# Substitutions in an antibody Fv directed at a bacterial DUF6883 protein

The target was a bacterial DUF6883 domain-containing protein, approached at a site formed by strands, loops and a short helical stretch.

Target sequence: MKLPNYEQVIVPQKKITAYLLSLTHPDGKSKAKFFLKFGFTVDNWKIMATAFINHAADHELAKIEPSPFGTRYVIEGELITPDGRNPAVRSVWFIATGDDTPRLVSAYPLE

Starting Fv: VH: QITLKESGPTLVKPTQTLTLTCTFSGFSVPVSEMVVSWIRQPPGKALEWLALILKNGKTYNNPSLKSRLTVTKDTSKNQVVLTMTNMDPVDTATYYCARHVLPEGFAYWGQGTLVTVSS VL: DIQMTQSPSSLSTSVGDRVTITCRASQGISRFLAWYQQKPGKAPKLLIYEADILASGVASRFSGSGSGTDFTFTISSLQPEDVATYFCQQLKSTPLTFGQGTKLEIK

Co-folded model of the target and the binder:
């Protein structure tokens, strides 16, 4: 079973540049060290956005977590990286109640 | 400038119905696109979530307050309205409206309005 | 209903100290957990959402961790302006319950 509407996902630029690749964000710093190591760059954030779009398209759901505000979807599997090492990553997506568009919330290394 | 402002009576007698209005100013989206809760805080006590209204108009009420609560949107006035029936002195609290920005928590809060219930 | 239990209920410590506050849910709430700061006479301010994501404009000394039932809020180096009451809130299911709060003071 795949993320509902996975063909229409949104990966916000700020989620990448200000969080996942930010060495100054307190929650994102260890994540940033990980993703930068595999060849992602802030200047080319669209490559990372495409990698997460493909992550949602290429893998099945690991977890579905509903709430009154919407549903949190967890996807686990290899993330295609610029250096080709393609580490295992968890991506987290959210579809708000009354909406159908998944938005990237966060991502984590699985190692 | 973005603001939420609670308005309504500050003194209510037992058994009366309280009506509070939250007015939204300076936001880039109308109230019809917002998720809004009402939350209260008795003096010196914990926050208590009362009710919410979603974008699609669906509402949830705190079951501890039974059917005393009604939350509606008035989109023509860009407002959210709380009605609470059969007020009692234990309902004395500061009442807040707050906007939930999904998937975040309640990122925008009003200043609060103290409502005192006494004879 | 999901009950949220905070510990400690109050804490007095020195400027520069590390502060840790815990929140426990009576049922699993995944990562549907927010942390708020409230100063006297003011509305709560959102600090952390999704258990560990810092809200916009919030100082980097604040952090959160946890998932499921056990959650931790940390101030890495206490500043004078951090004197406040801190609340957790679960957003997994209604009623959207808050913890009872932790009052933080400077010795």
């Amino acid at each position: 079973m795949k993320l509902p509407n996975y063909e229409q996902v949104i990966v916000p630029q700020k989620k990448i540049t200000a969080y996942l690749l930010s060495l100054t964000h307190p929650d994102g710093k260890s994540k940033a060290k990980f993703f930068l190591k595999f060849g992602f760059t802030v200047d080319n954030w669209k490559i990372m956005a495409t990698a997460f779009i493909n992550h949602a398209a290429d893998h099945e759901l690991a977890k579905i977590e509903p709430s009154p505000f919407g549903t949190r979807y967890v996807i686990e599997g290899e993330l295609i990286t610029p250096d080709g090492r393609n580490p295992a990553v968890r991506s987290v997506w959210f579809i708000a109640t009354g909406d159908d568009t998944p938005r990237l919330v966060s991502a984590y290394p699985l190692e | 400038q973005i603001t939420l402002k609670e308005s309504g009576p500050t003194l209510v007698k037992p058994t009366q119905t309280l009506t509070l209005t939250c007015t939204f100013s300076g936001f880039s989206v109308p109230v019809s696109e917002m998720v809004v809760s009402w939350i209260r805080q008795p003096p010196g006590k914990a926050l208590e979530w009362l009710a919410l209204i979603l974008k699609n108009g669906k509402t949830y009420n705190n079951p501890s307050l039974k059917s005393r609560l009604t939350v509606t949107k008035d989109t023509s006035k860009n407002q959210v309205v709380l009605t609470m029936t059969n007020m009692d002195p234990v309902d004395t609290a500061t009442y807040y409206c707050a906007r939930h920005v999904l998937p975040e928590g309640f990122a925008y809060w009003g200043q609060g309005t103290l409502v005192t219930v006494s004879s | 209903d999901i009950q949220m239990t905070q510990s400690p209920s109050s804490l007095s410590t020195s400027v520069g100290d590390r502060v840790t506050i815990t929140c426990r849910a009576s049922q699993g709430i995944s990562r549907f957990l927010a942390w708020y700061q409230q100063k006297p006479g003011k509305a709560p301010k959102l600090l952390i959402y999704e258990a560990d994501i810092l809200a916009s404009g919030v100082a980097s000394r604040f952090s959160g961790s946890g998932s499921g039932t056990d959650f931790t809020f940390t101030i890495s180096s206490l500043q004078p302006e951090d004197v406040a009451t801190y609340f957790c809130q679960q957003l997994k299911s209604t009623p959207l319950t808050f913890g009872q709060g932790t009052k933080l003071e400077i010795k």

Numbering is sequential along each chain, not by an antibody scheme. Initially, both antibody chains surrounded target loop residue F69, while the light chain engaged target strand residue R72. All structures and binding outcomes came from prediction, and none was measured.

## 1. Light-chain K92W

K92, in CDR-L3, hydrogen-bonded to the backbone of target P66. With tryptophan substituted, the starting design remained the better predicted binder and served as the working design. The mutant could not be placed reliably; loss of the lysine's hydrogen bond may have contributed.

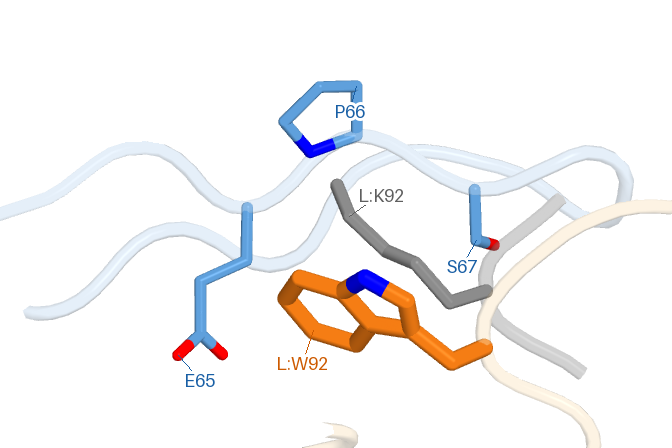
Light-chain K92W near target E65, P66 and S67, with the old side chain gray, the new one orange and target residues blue. The close-ups each come from a single predicted structure, whose polar contacts are dashed; the discussion ignores those that don't recur across predictions.

## 2. Light-chain D52E

D52, in CDR-L2, only grazed target Y19, D27 and Y108. The mutant was predicted to bind about as well and was not kept. Glutamate formed a salt bridge with target K31 and both packed against and hydrogen-bonded to Y108, so extra contacts brought no evident gain.

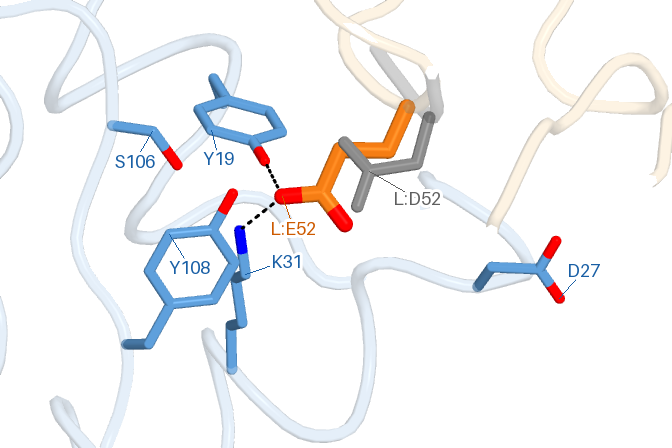
Light-chain D52E near target D27, K31 and Y108.

## 3. Heavy-chain L52R + P103R

L52 (CDR-H2) lay against target F69, and P103 (CDR-H3) against target F94 and V105. The substitutions sharply reduced predicted affinity. No dependable complex emerged, plausibly because these nonpolar surfaces could not compensate for burying charge.

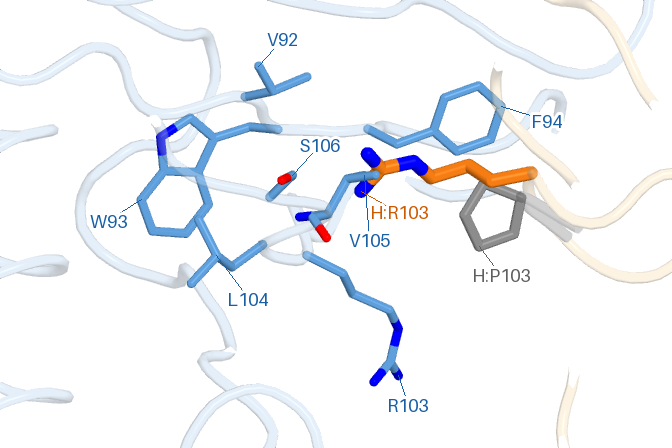
Heavy-chain P103R, overlaid on the earlier design's pose, near target F94, R103 and V105.

## 4. Heavy-chain L102W + light-chain F32H

L102 (CDR-H3) touched target F69, while F32 (CDR-L1) covered target E65, S67 and R72. The pair was computed to be detrimental. Its binding geometry was uncertain; crowding by tryptophan or poorer packing by histidine could have been responsible.

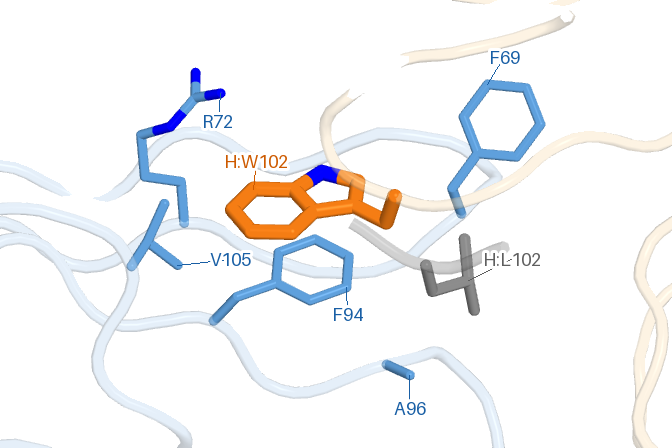
Heavy-chain L102W near target F69, F94 and A96.

## 5. Heavy-chain V35M + light-chain K92M

V35 (CDR-H1) contacted target F69, and K92 bonded to the target P66 backbone. Modelling suggested that the substitutions left affinity lower than before. No reliable pose was obtained. Methionine's side chain cannot donate lysine's hydrogen bond, although V35M may also have hurt.

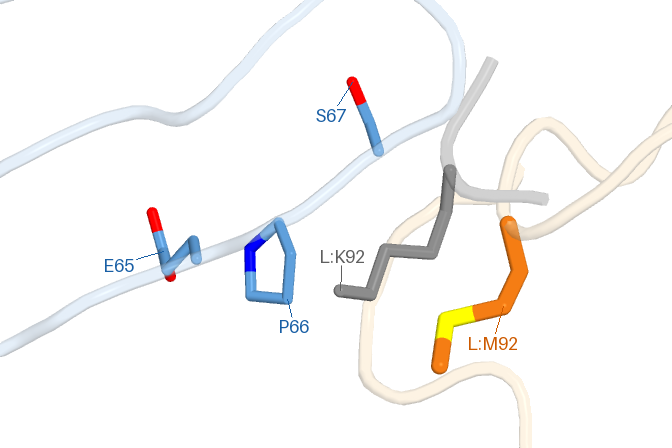
Light-chain K92M near target E65, P66 and S67.

## 6. Heavy-chain L102P

L102 rested on target F69. With proline there, the mutant far outperformed the working design in predicted binding and replaced it. P102 reached both target F69 and F94. Heavy-chain L54 shifted from target T97 to F69, and light-chain T94 lost target P68. The compact ring probably fitted the aromatic pair while stiffening CDR-H3.

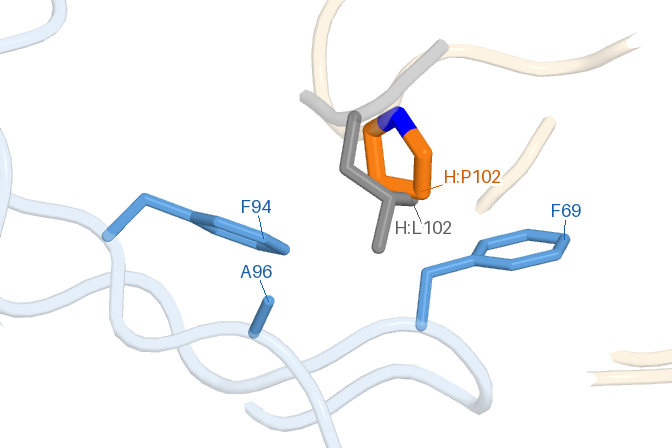
Heavy-chain L102P near target F69, F94 and A96.

## 7. Light-chain L91F + L96W

Both CDR-L3 leucines pressed against target F69. The substitutions made the Fv bind far worse in the prediction, with no trustworthy placement. Enlarging both side chains together may have distorted the pocket for F69.

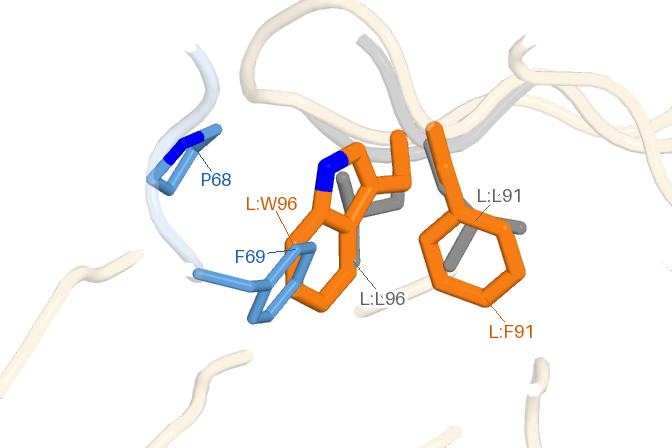
Light-chain L91F + L96W, overlaid on the earlier design's pose, near target P68 and F69.

## 8. Light-chain D52F + L91F

D52 skimmed target Y19 and Y108, and L91 contacted target F69. The substitutions greatly reduced modelled affinity. Light-chain F91 retained that contact, while F52 only brushed target D27, K31 and Y108. These contacts did not explain so large a loss.

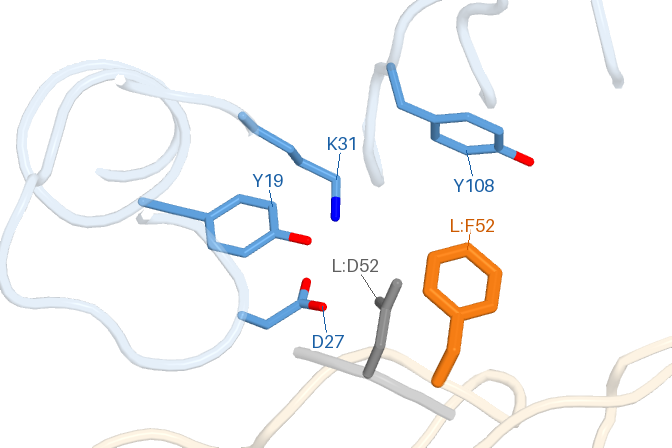
Light-chain D52F near target Y19, D27, K31 and Y108.

## 9. Light-chain E50M

E50, in CDR-L2, formed a salt bridge with target R72 and touched V105. The computed verdict on methionine was unfavorable. It lay against target R72 and F94, while heavy-chain P103 lost target V105. Nonpolar contact apparently could not replace the charge pair.

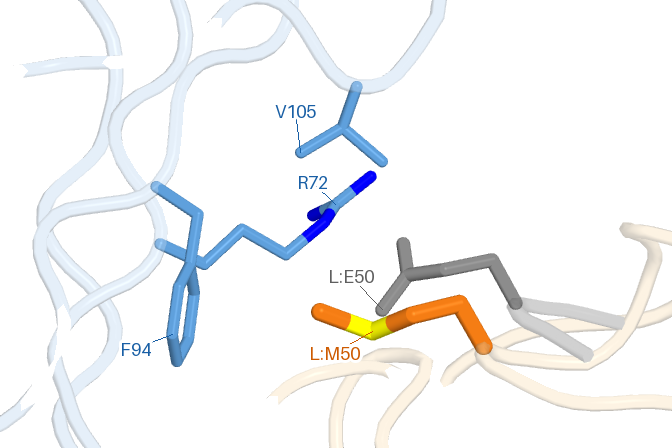
Light-chain E50M near target R72, F94 and V105.

## 10. Light-chain E50I

The same glutamate, paired with target R72, was changed to isoleucine. The model put affinity far lower than before and settled on no clear complex. Isoleucine also forfeited the salt bridge, and its branched shape may have fitted less readily than flexible methionine.

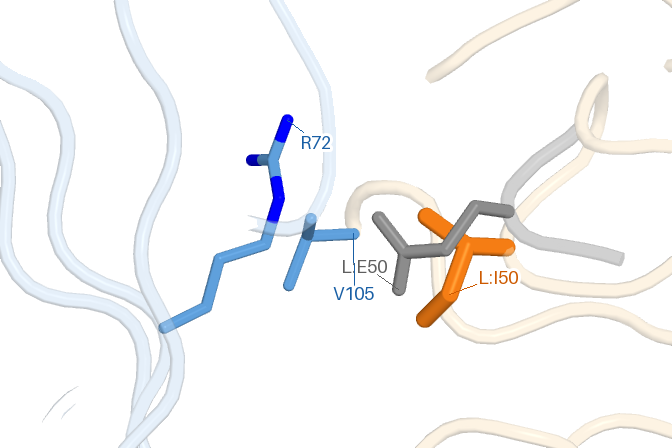
Light-chain E50I near target R72 and V105.

## 11. Heavy-chain T59K + F106Y

Neither T59 (CDR-H2) nor F106 (CDR-H3) touched the target consistently. The mutant was predicted to outperform the working design, and both substitutions were carried forward. Heavy-chain Y106 grazed target F69, and K59 still made no lasting contact, leaving the gain unexplained by the interface.

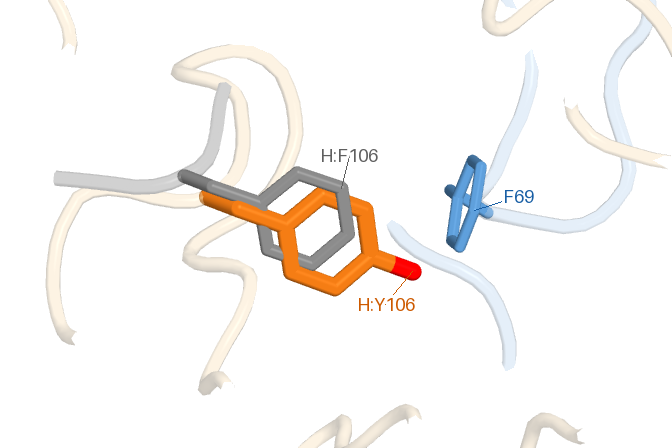
Heavy-chain F106Y near target F69.

## 12. Light-chain R31Y + L91W

R31 (CDR-L1) touched and hydrogen-bonded to target Y108 and lay against the similarly charged target R72; L91 contacted target F69. The pair made the Fv a better predicted binder and was retained.

Light-chain Y31 packed against target R72, and W91 spanned target F69 and F94. Light-chain T94 regained target P68, while heavy-chain L54 lost F69. Relief of charge repulsion, broader aromatic packing or both could account for the gain.

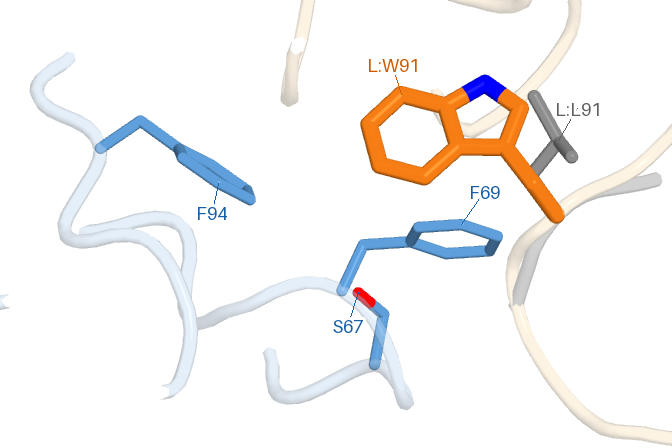
Light-chain L91W near target S67, F69 and F94.

## 13. Light-chain D52S + L54A

In CDR-L2, D52 now hydrogen-bonded to target Y108 close to the like-charged D27, and L54 touched target H25 and P26. The pair was computed to be essentially inconsequential and was not adopted. Serine brushed target D27; alanine kept contact with P26 and made a backbone hydrogen bond to H25. Reduced repulsion may have offset the lost contacts.

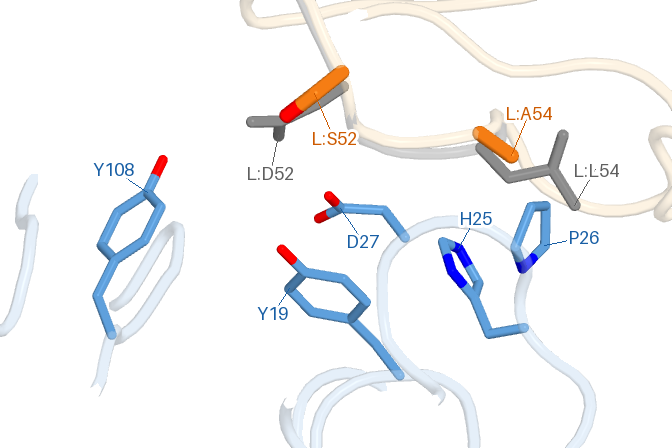
Light-chain D52S + L54A near target H25, P26, D27 and Y108.

## 14. Heavy-chain P102F + P103W

P102 covered target F69 and F94, and P103 covered target F94 and V105. In the prediction, the mutant was strongly disfavored. Phenylalanine met target A96 and R103 instead, while tryptophan touched target F94, R103 and V105. Removing both prolines probably altered the loop's fit.

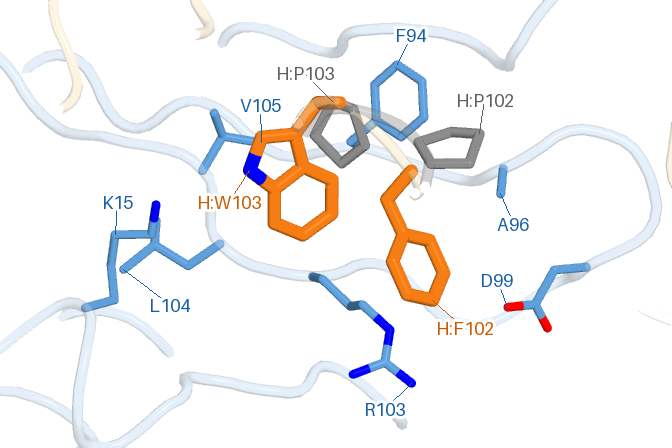
Heavy-chain P102F + P103W near target F94, A96, R103 and V105.

## 15. Heavy-chain K55R + P102I

K55 (CDR-H2) lightly touched target T97 and G98, and P102 sat on target F69 and F94. Modelling indicated lower affinity than before. Arginine remained peripheral, near target G98 and D99, while isoleucine kept both aromatic contacts and added target A96. Proline's rigidity may therefore have mattered more than coverage, though K55R was not tested separately.

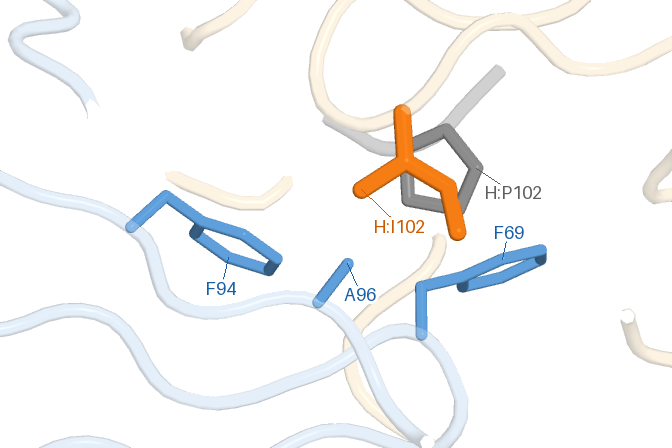
Heavy-chain P102I near target F69, F94 and A96.

## 16. Heavy-chain P103Y + light-chain D52N

P103 contacted target F94 and V105, and D52 bonded to target Y108 near D27. Against this mutant, the working design remained the better predicted binder.

Tyrosine touched target F94, A96 and R103 and hydrogen-bonded to the A96 and T101 backbone; asparagine rested on target D27. However, heavy-chain P102 lost both target phenylalanines, and light-chain Y49 lost its hydrogen bond to target K15. The larger ring may have displaced CDR-H3.

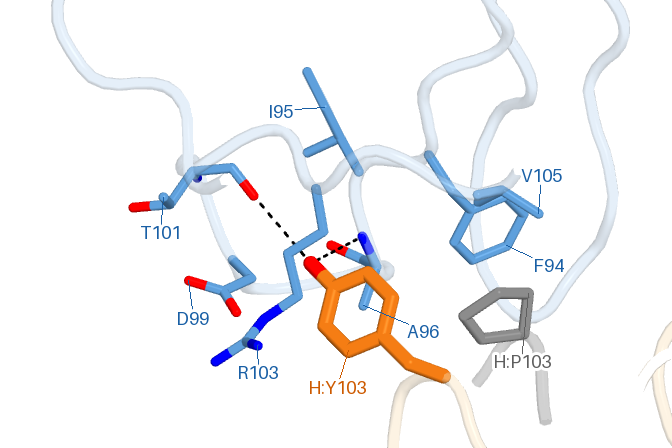
Heavy-chain P103Y near target F94, A96, T101 and R103.

## Final design and target preferences

The best design was mutant 12, carrying heavy-chain T59K + L102P + F106Y and light-chain R31Y + L91W. It was predicted to bind far better than the start, with a confidently modelled interface.

Final Fv: VH: QITLKESGPTLVKPTQTLTLTCTFSGFSVPVSEMVVSWIRQPPGKALEWLALILKNGKKYNNPSLKSRLTVTKDTSKNQVVLTMTNMDPVDTATYYCARHVPPEGYAYWGQGTLVTVSS VL: DIQMTQSPSSLSTSVGDRVTITCRASQGISYFLAWYQQKPGKAPKLLIYEADILASGVASRFSGSGSGTDFTFTISSLQPEDVATYFCQQWKSTPLTFGQGTKLEIK

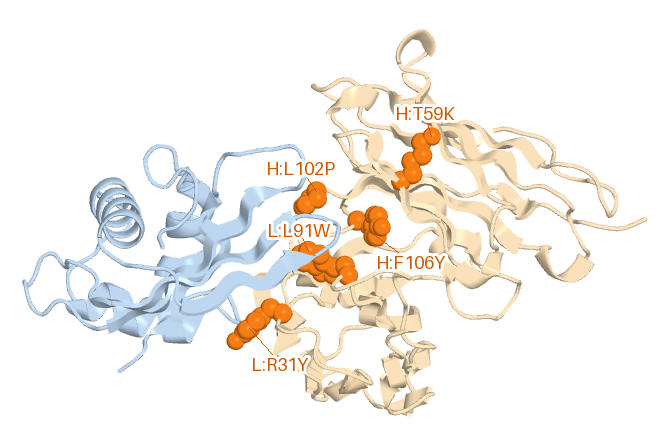
The final complex, with the target pale blue, the binder pale orange and side chains differing from the start as orange spheres.

The predictions favored a closely fitted, largely nonpolar surface over target F69, F94 and V105. Compact, rigid prolines suited heavy-chain positions 102 and 103, while heavy-chain V35, L52 and H100 and light-chain W91 and L96 enclosed F69. At target R72, they favored a negative charge from light-chain E50, flanked by neutral aromatics at light-chain positions 31 and 32. Lysine at light-chain position 92 supplied a preferred hydrogen bond donor to the target backbone. Apart from L102P, the retained substitutions were supported only as pairs.

The predictions disfavored hydrophobic replacements for light-chain E50 or K92, and mutants that put arginines against the nonpolar patch, bulky residues in place of the CDR-H3 prolines, or phenylalanine at light-chain position 91, although these last three were tested only in combinations. Modest changes at light-chain positions 52 and 54 were tolerated, and added contacts alone were a poor guide to predicted affinity.